# A nanobody against PqqD

The starting design was a nanobody modelled with its CDR3 loop lying along one face of coenzyme PQQ synthesis protein D (PqqD), from Bacillota. Every structure and binding change here was computed rather than measured in the lab.

The target: MKIKEGLILRNIAGSTVVVSTGEASLDFYGMIKLNQTGKVVWEGIDKGLSEKEIVLKLLDEYDVEKDIIESDVHNMINQMYEAGFLVDE

The starting nanobody: QVQLQESGGGLVQAGGSLRLSCAASAAYMFSLDMGWYRQAPGKERAAAAAASGRRPTTAADSVKGRFTISRDNAKNTVYLQMNSLKPEDTAVYYCAAISPDHIGIDYWGQGTQVTVSS

In silico complex, binder last:
Amino acid sequence: MKIKEGLILRNIAGSTVVVSTGEASLDFYGMIKLNQTGKVVWEGIDKGLSEKEIVLKLLDEYDVEKDIIESDVHNMINQMYEAGFLVDE
Amino acid sequence: QVQLQESGGGLVQAGGSLRLSCAASAAYMFSLDMGWYRQAPGKERAAAAAASGRRPTTAADSVKGRFTISRDNAKNTVYLQMNSLKPEDTAVYYCAAISPDHIGIDYWGQGTQVTVSS
Repeated sequence: MKIKEGLILRNIAGSTVVVSTGEASLDFYGMIKLNQTGKVVWEGIDKGLSEKEIVLKLLDEYDVEKDIIESDVHNMINQMYEAGFLVDE
Repeated sequence: QVQLQESGGGLVQAGGSLRLSCAASAAYMFSLDMGWYRQAPGKERAAAAAASGRRPTTAADSVKGRFTISRDNAKNTVYLQMNSLKPEDTAVYYCAAISPDHIGIDYWGQGTQVTVSS
């Protein structure tokens, strides 16, 4: 899995927002925001980390139970696929 | 695809009513907490009605008894009924689909302006 080419994160007014560049297009006229942990997931995927590696990174950084992090990361990845942010390769 | 589209904003006199609508993707109606938020000029964005996609709806204390959130799952639409409007209710009103998880994506509509004249 990898981030669709042309999608990047920007900090706008203290928020991490998904924006499209170049040829990429999102048919969404609102704002797509990531919280701080969601940013870790996005950036981990963009660096080529596996879902398991991302979970381990979050367990090291946050005092949250493993089952909760595993579920939340899995759910976010599914959301990213449904939104068209991820492609398989 | 992600869809959040607000409508129903406008100019209204104090004491009047407005009904805001938010057309949303079906997946977000069941997976995320739907809610209404507002941002007055120079203020931080704040909840106008407590979000609930999976729980009974509740209004924020400052608007309790005047604002009611409701939903129509067949139409994938969330509503904000605003009664007894006051000039301090003047703000941009946003529909939002908020992740209930510690890790997730929040989606915000473009907003609709509500202006309450005295």

Numbering runs sequentially along each chain, not by an antibody scheme. The binder's Asp106 and Trp108 paired backbone to backbone with a target strand, at Lys33 and Met31. Its Ile103 rested against the target's helices, and Ile105 lay between helix and strand. At the edge, its Val2, Leu4 and Tyr107 gathered around the target's Phe28.

Each step applied mutations to the running best, and every mutation named is on the binder.

## CDR3 against the helices

Owing to H102Y and G104Q, the first step, the predicted complex strengthened. Tyr102 kept histidine's backbone hydrogen bonds and added contact with the target's Thr37, Tyr62, Val64 and Ile69, a largely nonpolar patch suited to a ring. Where glycine had only brushed the surface, Gln104 hydrogen-bonded to the target's Asn35. Either could have helped, and both were carried forward.

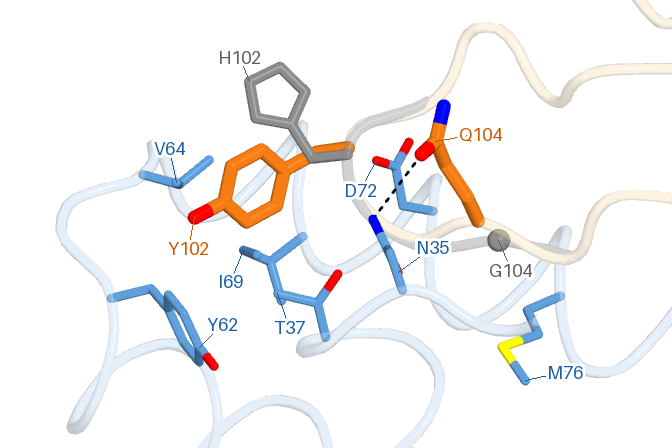
H102Y and G104Q near the target's Asn35, Thr37 and Tyr62, with old side chains gray, new ones orange and target residues blue. The close-ups each come from a single predicted structure, whose polar contacts are dashed; only those that persist from model to model count as bonds in the text.

The I103V and Y107L variant was predicted to bind less strongly than the running best. Valine, a carbon shorter, no longer reached the target's Val41 and Val73, while Leu107 traded the target's Ile32 for Phe28. An underfilled hydrophobic pocket may have been part of the cost.

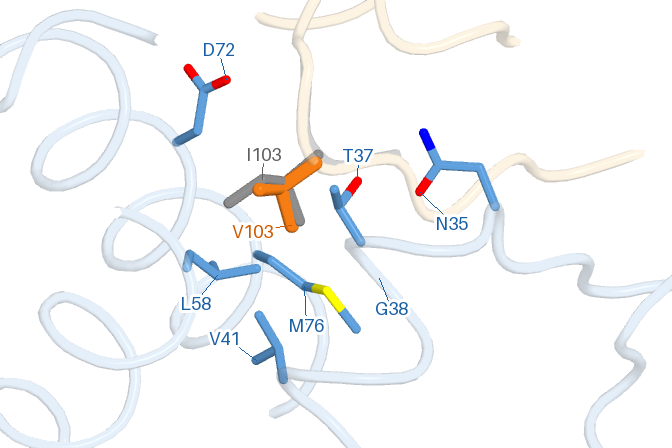
I103V beside the target's Thr37, Val41 and Met76.

I'd call I103V with Y107Q a heavy loser for predicted binding. No reliable arrangement emerged, leaving no new contacts to read. Only position 107 differed from the previous variant, suggesting that polar glutamine suited that greasy spot less than leucine.

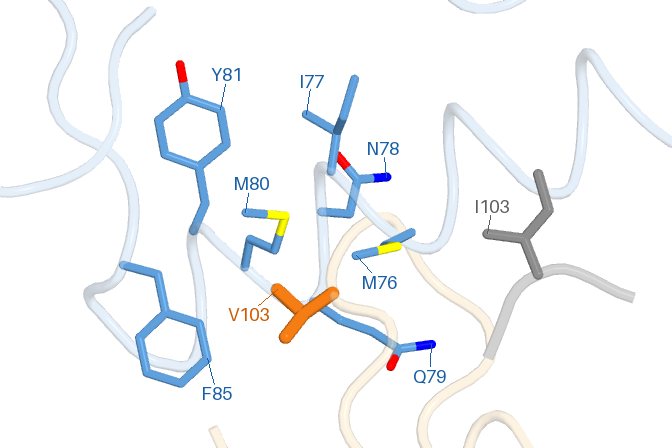
I103V, laid onto the earlier design's pose, with the target's Met76, Gln79 and Met80.

I103Y and I105H sent predicted binding far below the running best, and the model could not place the nanobody with confidence. Both isoleucines had occupied largely nonpolar sites, Ile105 against the target's Ile32, Leu34 and Phe85. Rigid rings with polar atoms may have fitted poorly.

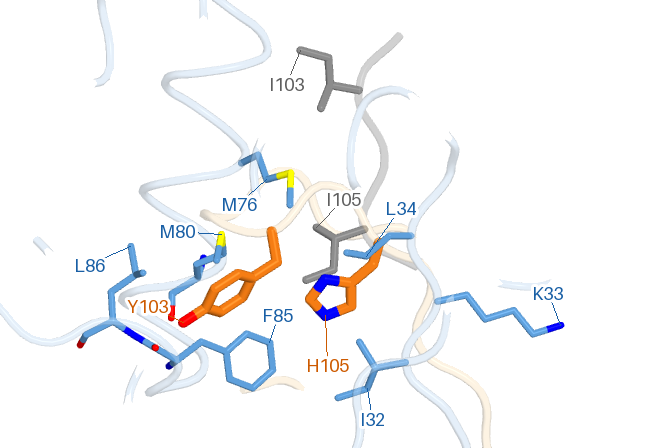
I103Y and I105H, laid onto the earlier design's pose, near the target's Ile32, Leu34 and Phe85.

With L32M and I103L, the modelled complex weakened sharply and its geometry became uncertain. The binder's Leu32, in CDR1, had only grazed the target's Gln79, whereas Ile103 was closely surrounded. Leucine's different branching might have mattered, though this pair could not establish that.

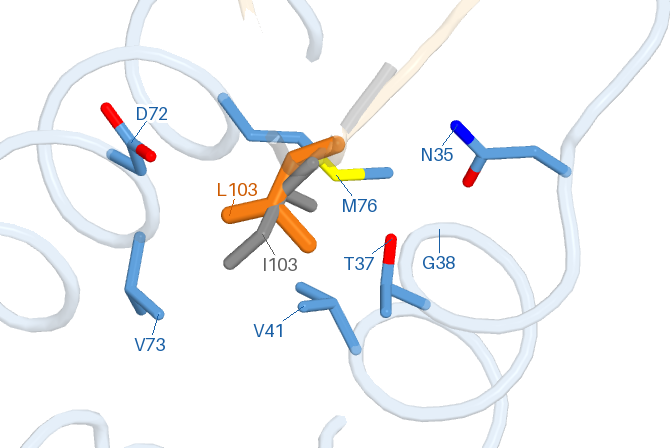
I103L among the target's Thr37, Val41, Val73 and Met76.

## The strand pairing and its neighbours

The Y28L and D106N variant was predicted to bind more strongly than the running best. Leu28 gave up tyrosine's contact with the target's Glu82, and Asn106 preserved the backbone pairing with the target's Lys33. The binder's Val2, Leu4 and Tyr107 regained contact with the target's Phe28, while its Gln104 lost a side-chain hydrogen bond. Better seating around Phe28 may explain the gain, but neither mutation was isolated. Both were carried forward.

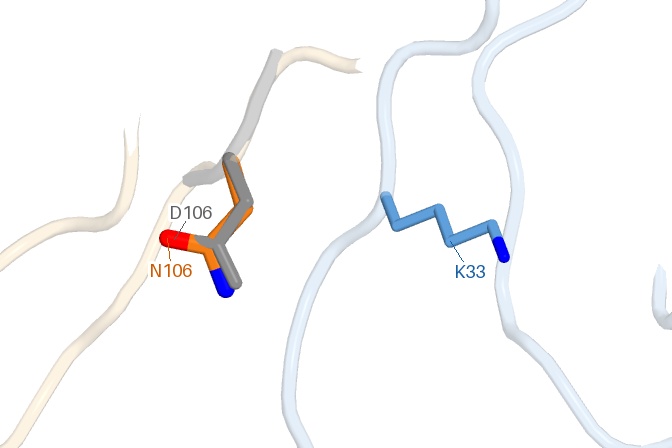
D106N beside the target's Lys33.

I'd call M29Y with Q104V a major loser for expected binding. Neither residue at binder position 29 held a lasting contact, and Val104 kept glutamine's backbone bonds to the target's Asn35. The binder's Asp101 lost a hydrogen bond to the target's Asn75, which hardly explained so large a fall.

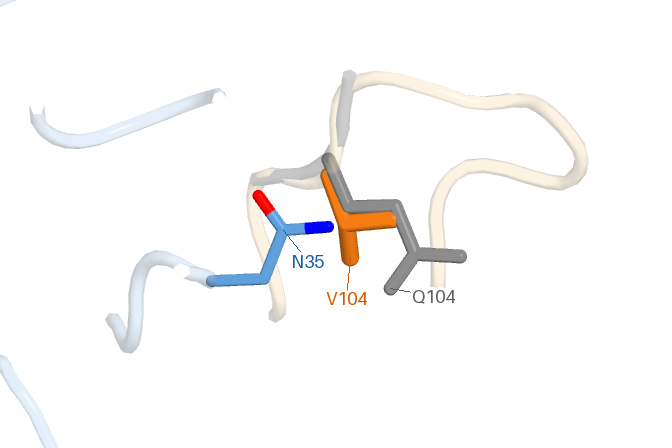
Q104V beside the target's Asn35.

## The hydrophobic sites under CDR3

For I103Y and I105F, predicted binding was far down, with no dependable placement. Phenylalanine is nonpolar, yet it fared no better than histidine alongside Tyr103. Crowding seemed plausible, though the shared tyrosine prevented a separate verdict on position 105.

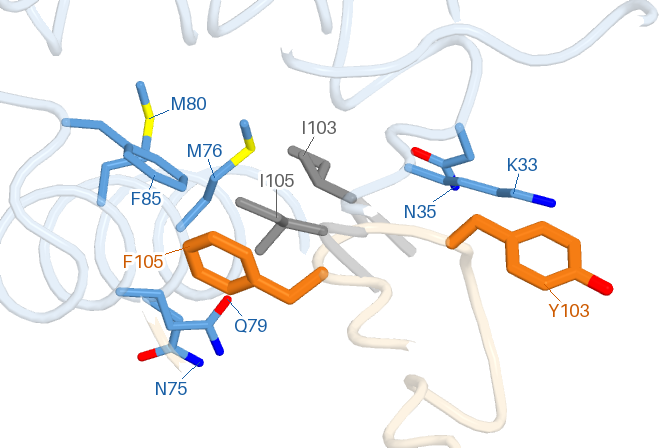
I103Y and I105F, laid onto the earlier design's pose, near the target's Met76, Met80 and Phe85.

Owing to D101G and I103L, the computed complex weakened. Glycine removed a negative charge near the target's Asp72 but also the hydrogen bond to its Asn75. Leu103 reached the target's Leu58 while losing Met76 and the backbone bond to Asp72, hinting that shape mattered beyond hydrophobicity.

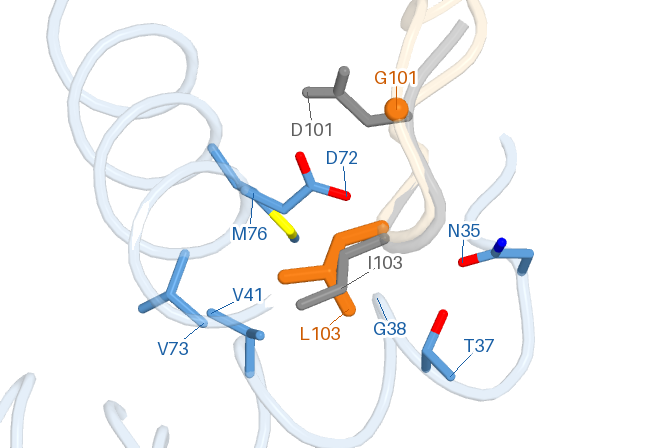
I103L and D101G near the target's Val41, Asp72 and Met76.

The I105L and Y107F variant was expected to bind about as strongly as the running best. Leu105 exchanged the target's Ile32 for Met76 and Met80. Phe107 retained the target's Phe28 and Ile32 and added Ala83, so tyrosine's hydroxyl looked dispensable. Without a gain, neither was kept.

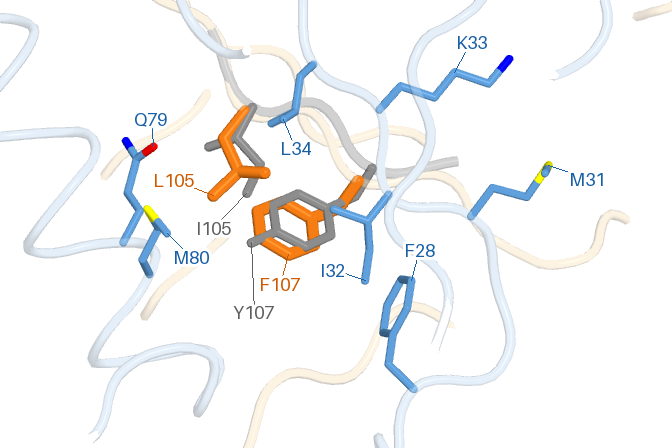
I105L and Y107F near the target's Phe28, Ile32 and Leu34.

## The loop around Asp72 and Asn35

I'd call D101N with Y102L roughly neutral for predicted binding. Asn101 shed the charge beside the target's Asp72 and lost the bond to its Asn75. Leu102 kept the backbone bonds, but its side chain lay only against the target's Val64. Charge relief may have offset lost packing, or neither mattered much. The running best stood.

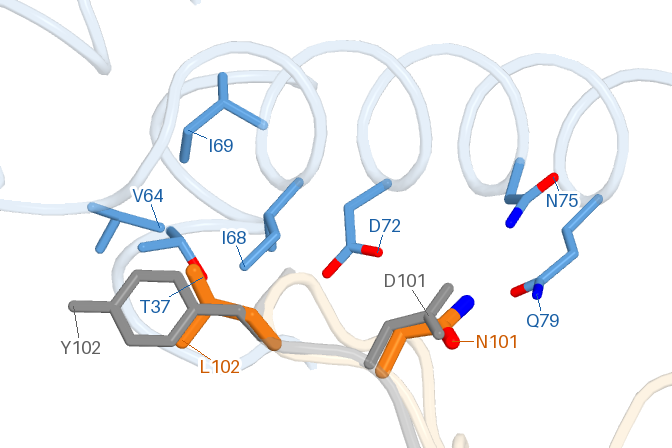
Y102L and D101N near the target's Val64, Asp72 and Asn75.

F30S and D101G left predicted binding essentially flat and were not retained. Binder position 30 had no persistent target contact either way, and Gly101 merely skimmed the target's Asp72. Aspartate therefore seemed expendable, pointing to I103L as the likelier cost when it accompanied D101G.

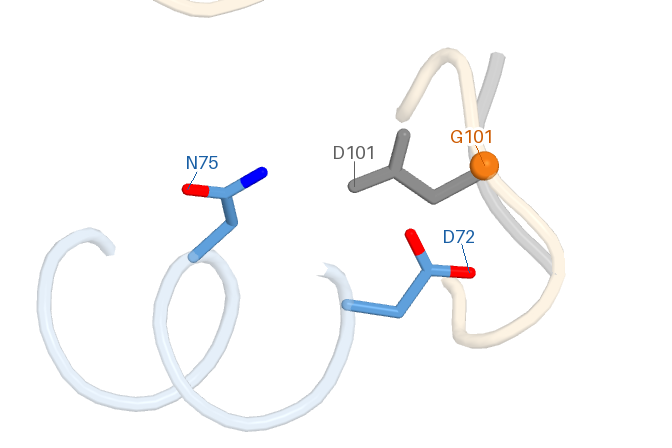
D101G beside the target's Asp72 and Asn75.

With R54D and Q104D, the predicted complex weakened greatly. Binder position 54, in CDR2, made no regular contact before or after, and Asp104 actually gained hydrogen bonds to the target's Asn35. The contacts did not explain the loss; the cost of burying a carboxylate, or the added negative charge overall, might.

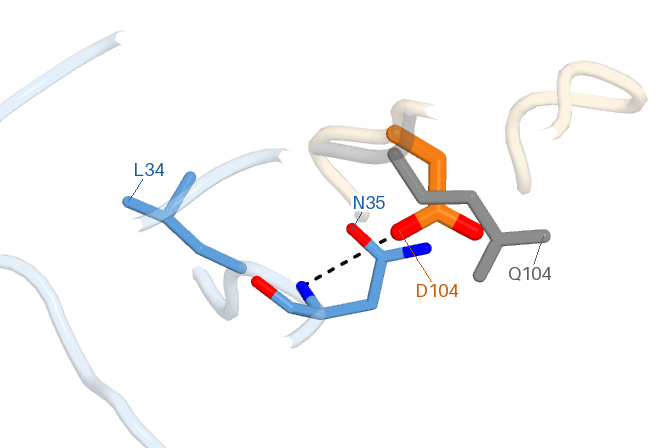
Q104D beside the target's Leu34 and Asn35.

## From the Phe28 patch along CDR3

The N106S and Y107M variant was predicted to bind less strongly than the running best. Ser106 maintained the strand pairing, but Met107 held only the target's Ile32, letting go of Phe28. Despite new CDR1 contacts, the binder's Tyr102 also left the target's Tyr62. Lost aromatic packing was a possible cause.

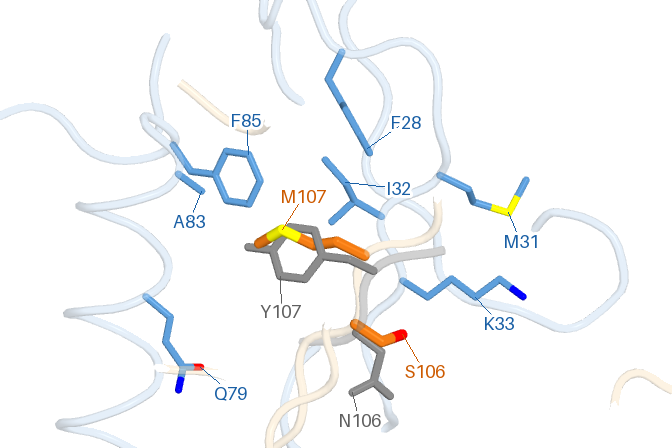
Y107M and N106S near the target's Phe28, Ile32 and Lys33.

I'd call I103P with Q104E a severe loser for modelled binding. Proline, which has no backbone NH to donate, lost the bond to the target's Asp72 and the contact with its Val73. Glu104 lost the backbone-to-backbone bond with the target's Asn35. Together they probably loosened the middle of the loop.

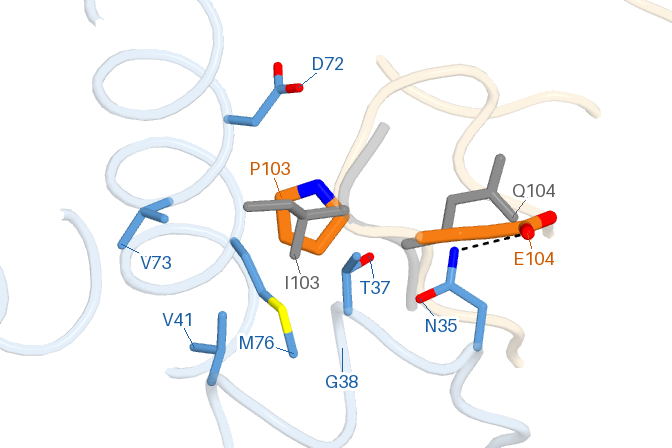
I103P and Q104E near the target's Asn35, Asp72 and Val73.

For A27V and Y107D, predicted binding was steeply down, and the model settled on no trustworthy complex. The binder's Ala27 had been peripheral, just reaching the target's Glu82. I suspect the greater cost came from replacing a ring with a charge against the target's nonpolar Phe28 and Ile32.

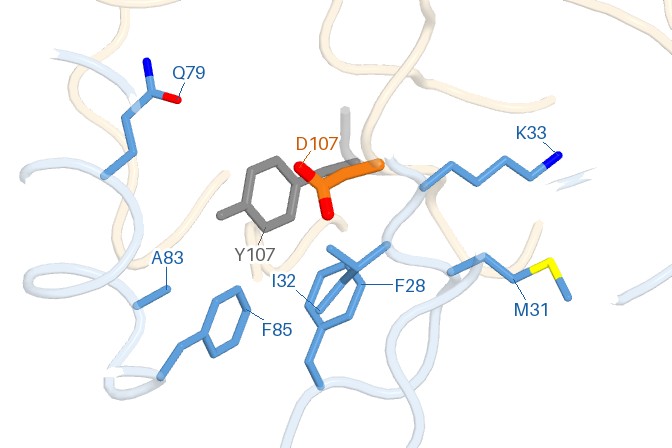
Y107D, laid onto the earlier design's pose, near the target's Phe28, Ile32 and Phe85.

With D101G and N106E, the predicted complex stayed about as strong as before, so neither was adopted. Gly101 again gave up the bond to the target's Asn75. Glu106 kept the backbone pairing and leaned against the target's Lys33, but the opposite charges formed no evident salt bridge.

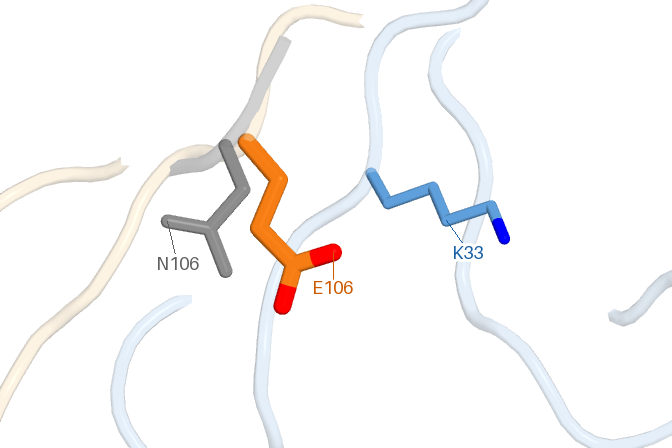
N106E beside the target's Lys33.

The D101G and Q104V variant was expected to bind less strongly than the running best. Val104 retained its contacts with the target's Asn35, while the binder's Gln110 lost its bond to the target's Tyr29. Since D101G had been tolerated in other pairs, valine was the likelier culprit, though the contacts gave no clear reason.

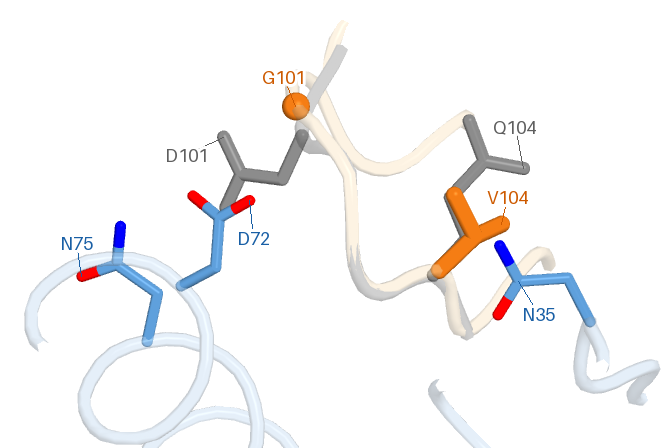
Q104V and D101G near the target's Asn35, Asp72 and Asn75.

I'd call D101P with N106T a substantial loser for predicted binding. Thr106 preserved the strand pairing, but Pro101 left the target's Asp72 and Asn75, and the binder's Tyr102 lost the target's Tyr62. As glycine and asparagine had been tolerated at 101, proline's rigidity may have distorted the loop, although threonine could also have contributed.

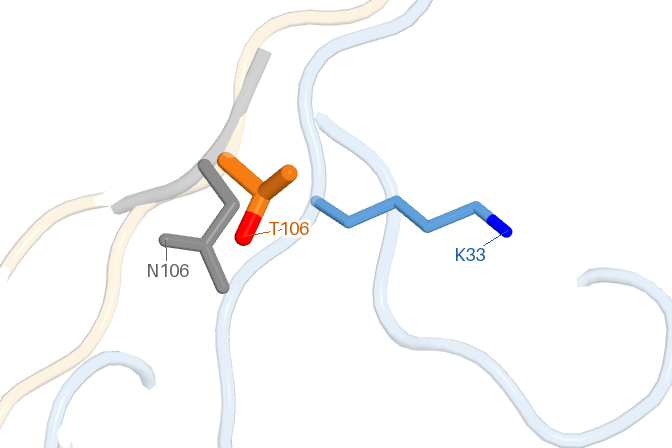
N106T beside the target's Lys33.

## What PqqD wants from a binder

The overall best carried Y28L, H102Y, G104Q and D106N. It had a confidently modelled interface and was predicted to bind far better than the start.

Its sequence: QVQLQESGGGLVQAGGSLRLSCAASAALMFSLDMGWYRQAPGKERAAAAAASGRRPTTAADSVKGRFTISRDNAKNTVYLQMNSLKPEDTAVYYCAAISPDYIQINYWGQGTQVTVSS

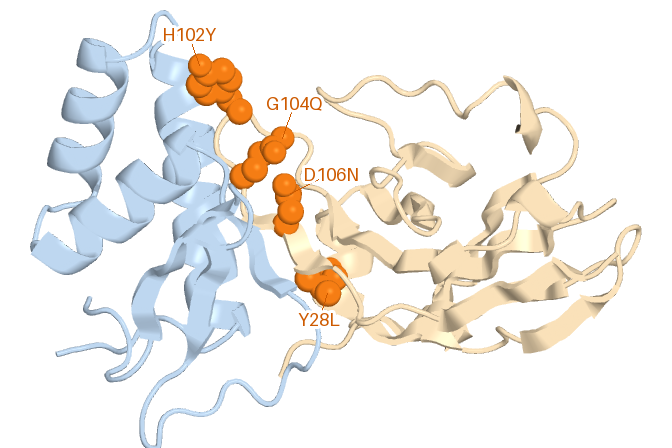
The whole final complex, with the target pale blue, the binder pale orange and side chains that differ from the start as orange spheres.

The predictions favored a binder whose positions 104, 106 and 108 made backbone bonds to the target's Asn35, Lys33 and Met31, with hydrophobic side chains anchoring the loop. Isoleucine was preferred at 103, against the target's Thr37, Val41, Val73 and Met76, and every variant replacing it fared worse. They also favored isoleucine or leucine at 105 and an aromatic ring at 107, against the target's Phe28 and Ile32.

Tyrosine or leucine served at binder position 102, and glutamine did best at 104. Positions 101 and 106 looked more forgiving. Because mutations came in pairs, each preference remained an inference, but the predictions argued against proline at 101 or 103, bulky rings in the isoleucine sites, valine or acids at 104, and strongly polar side chains at 107.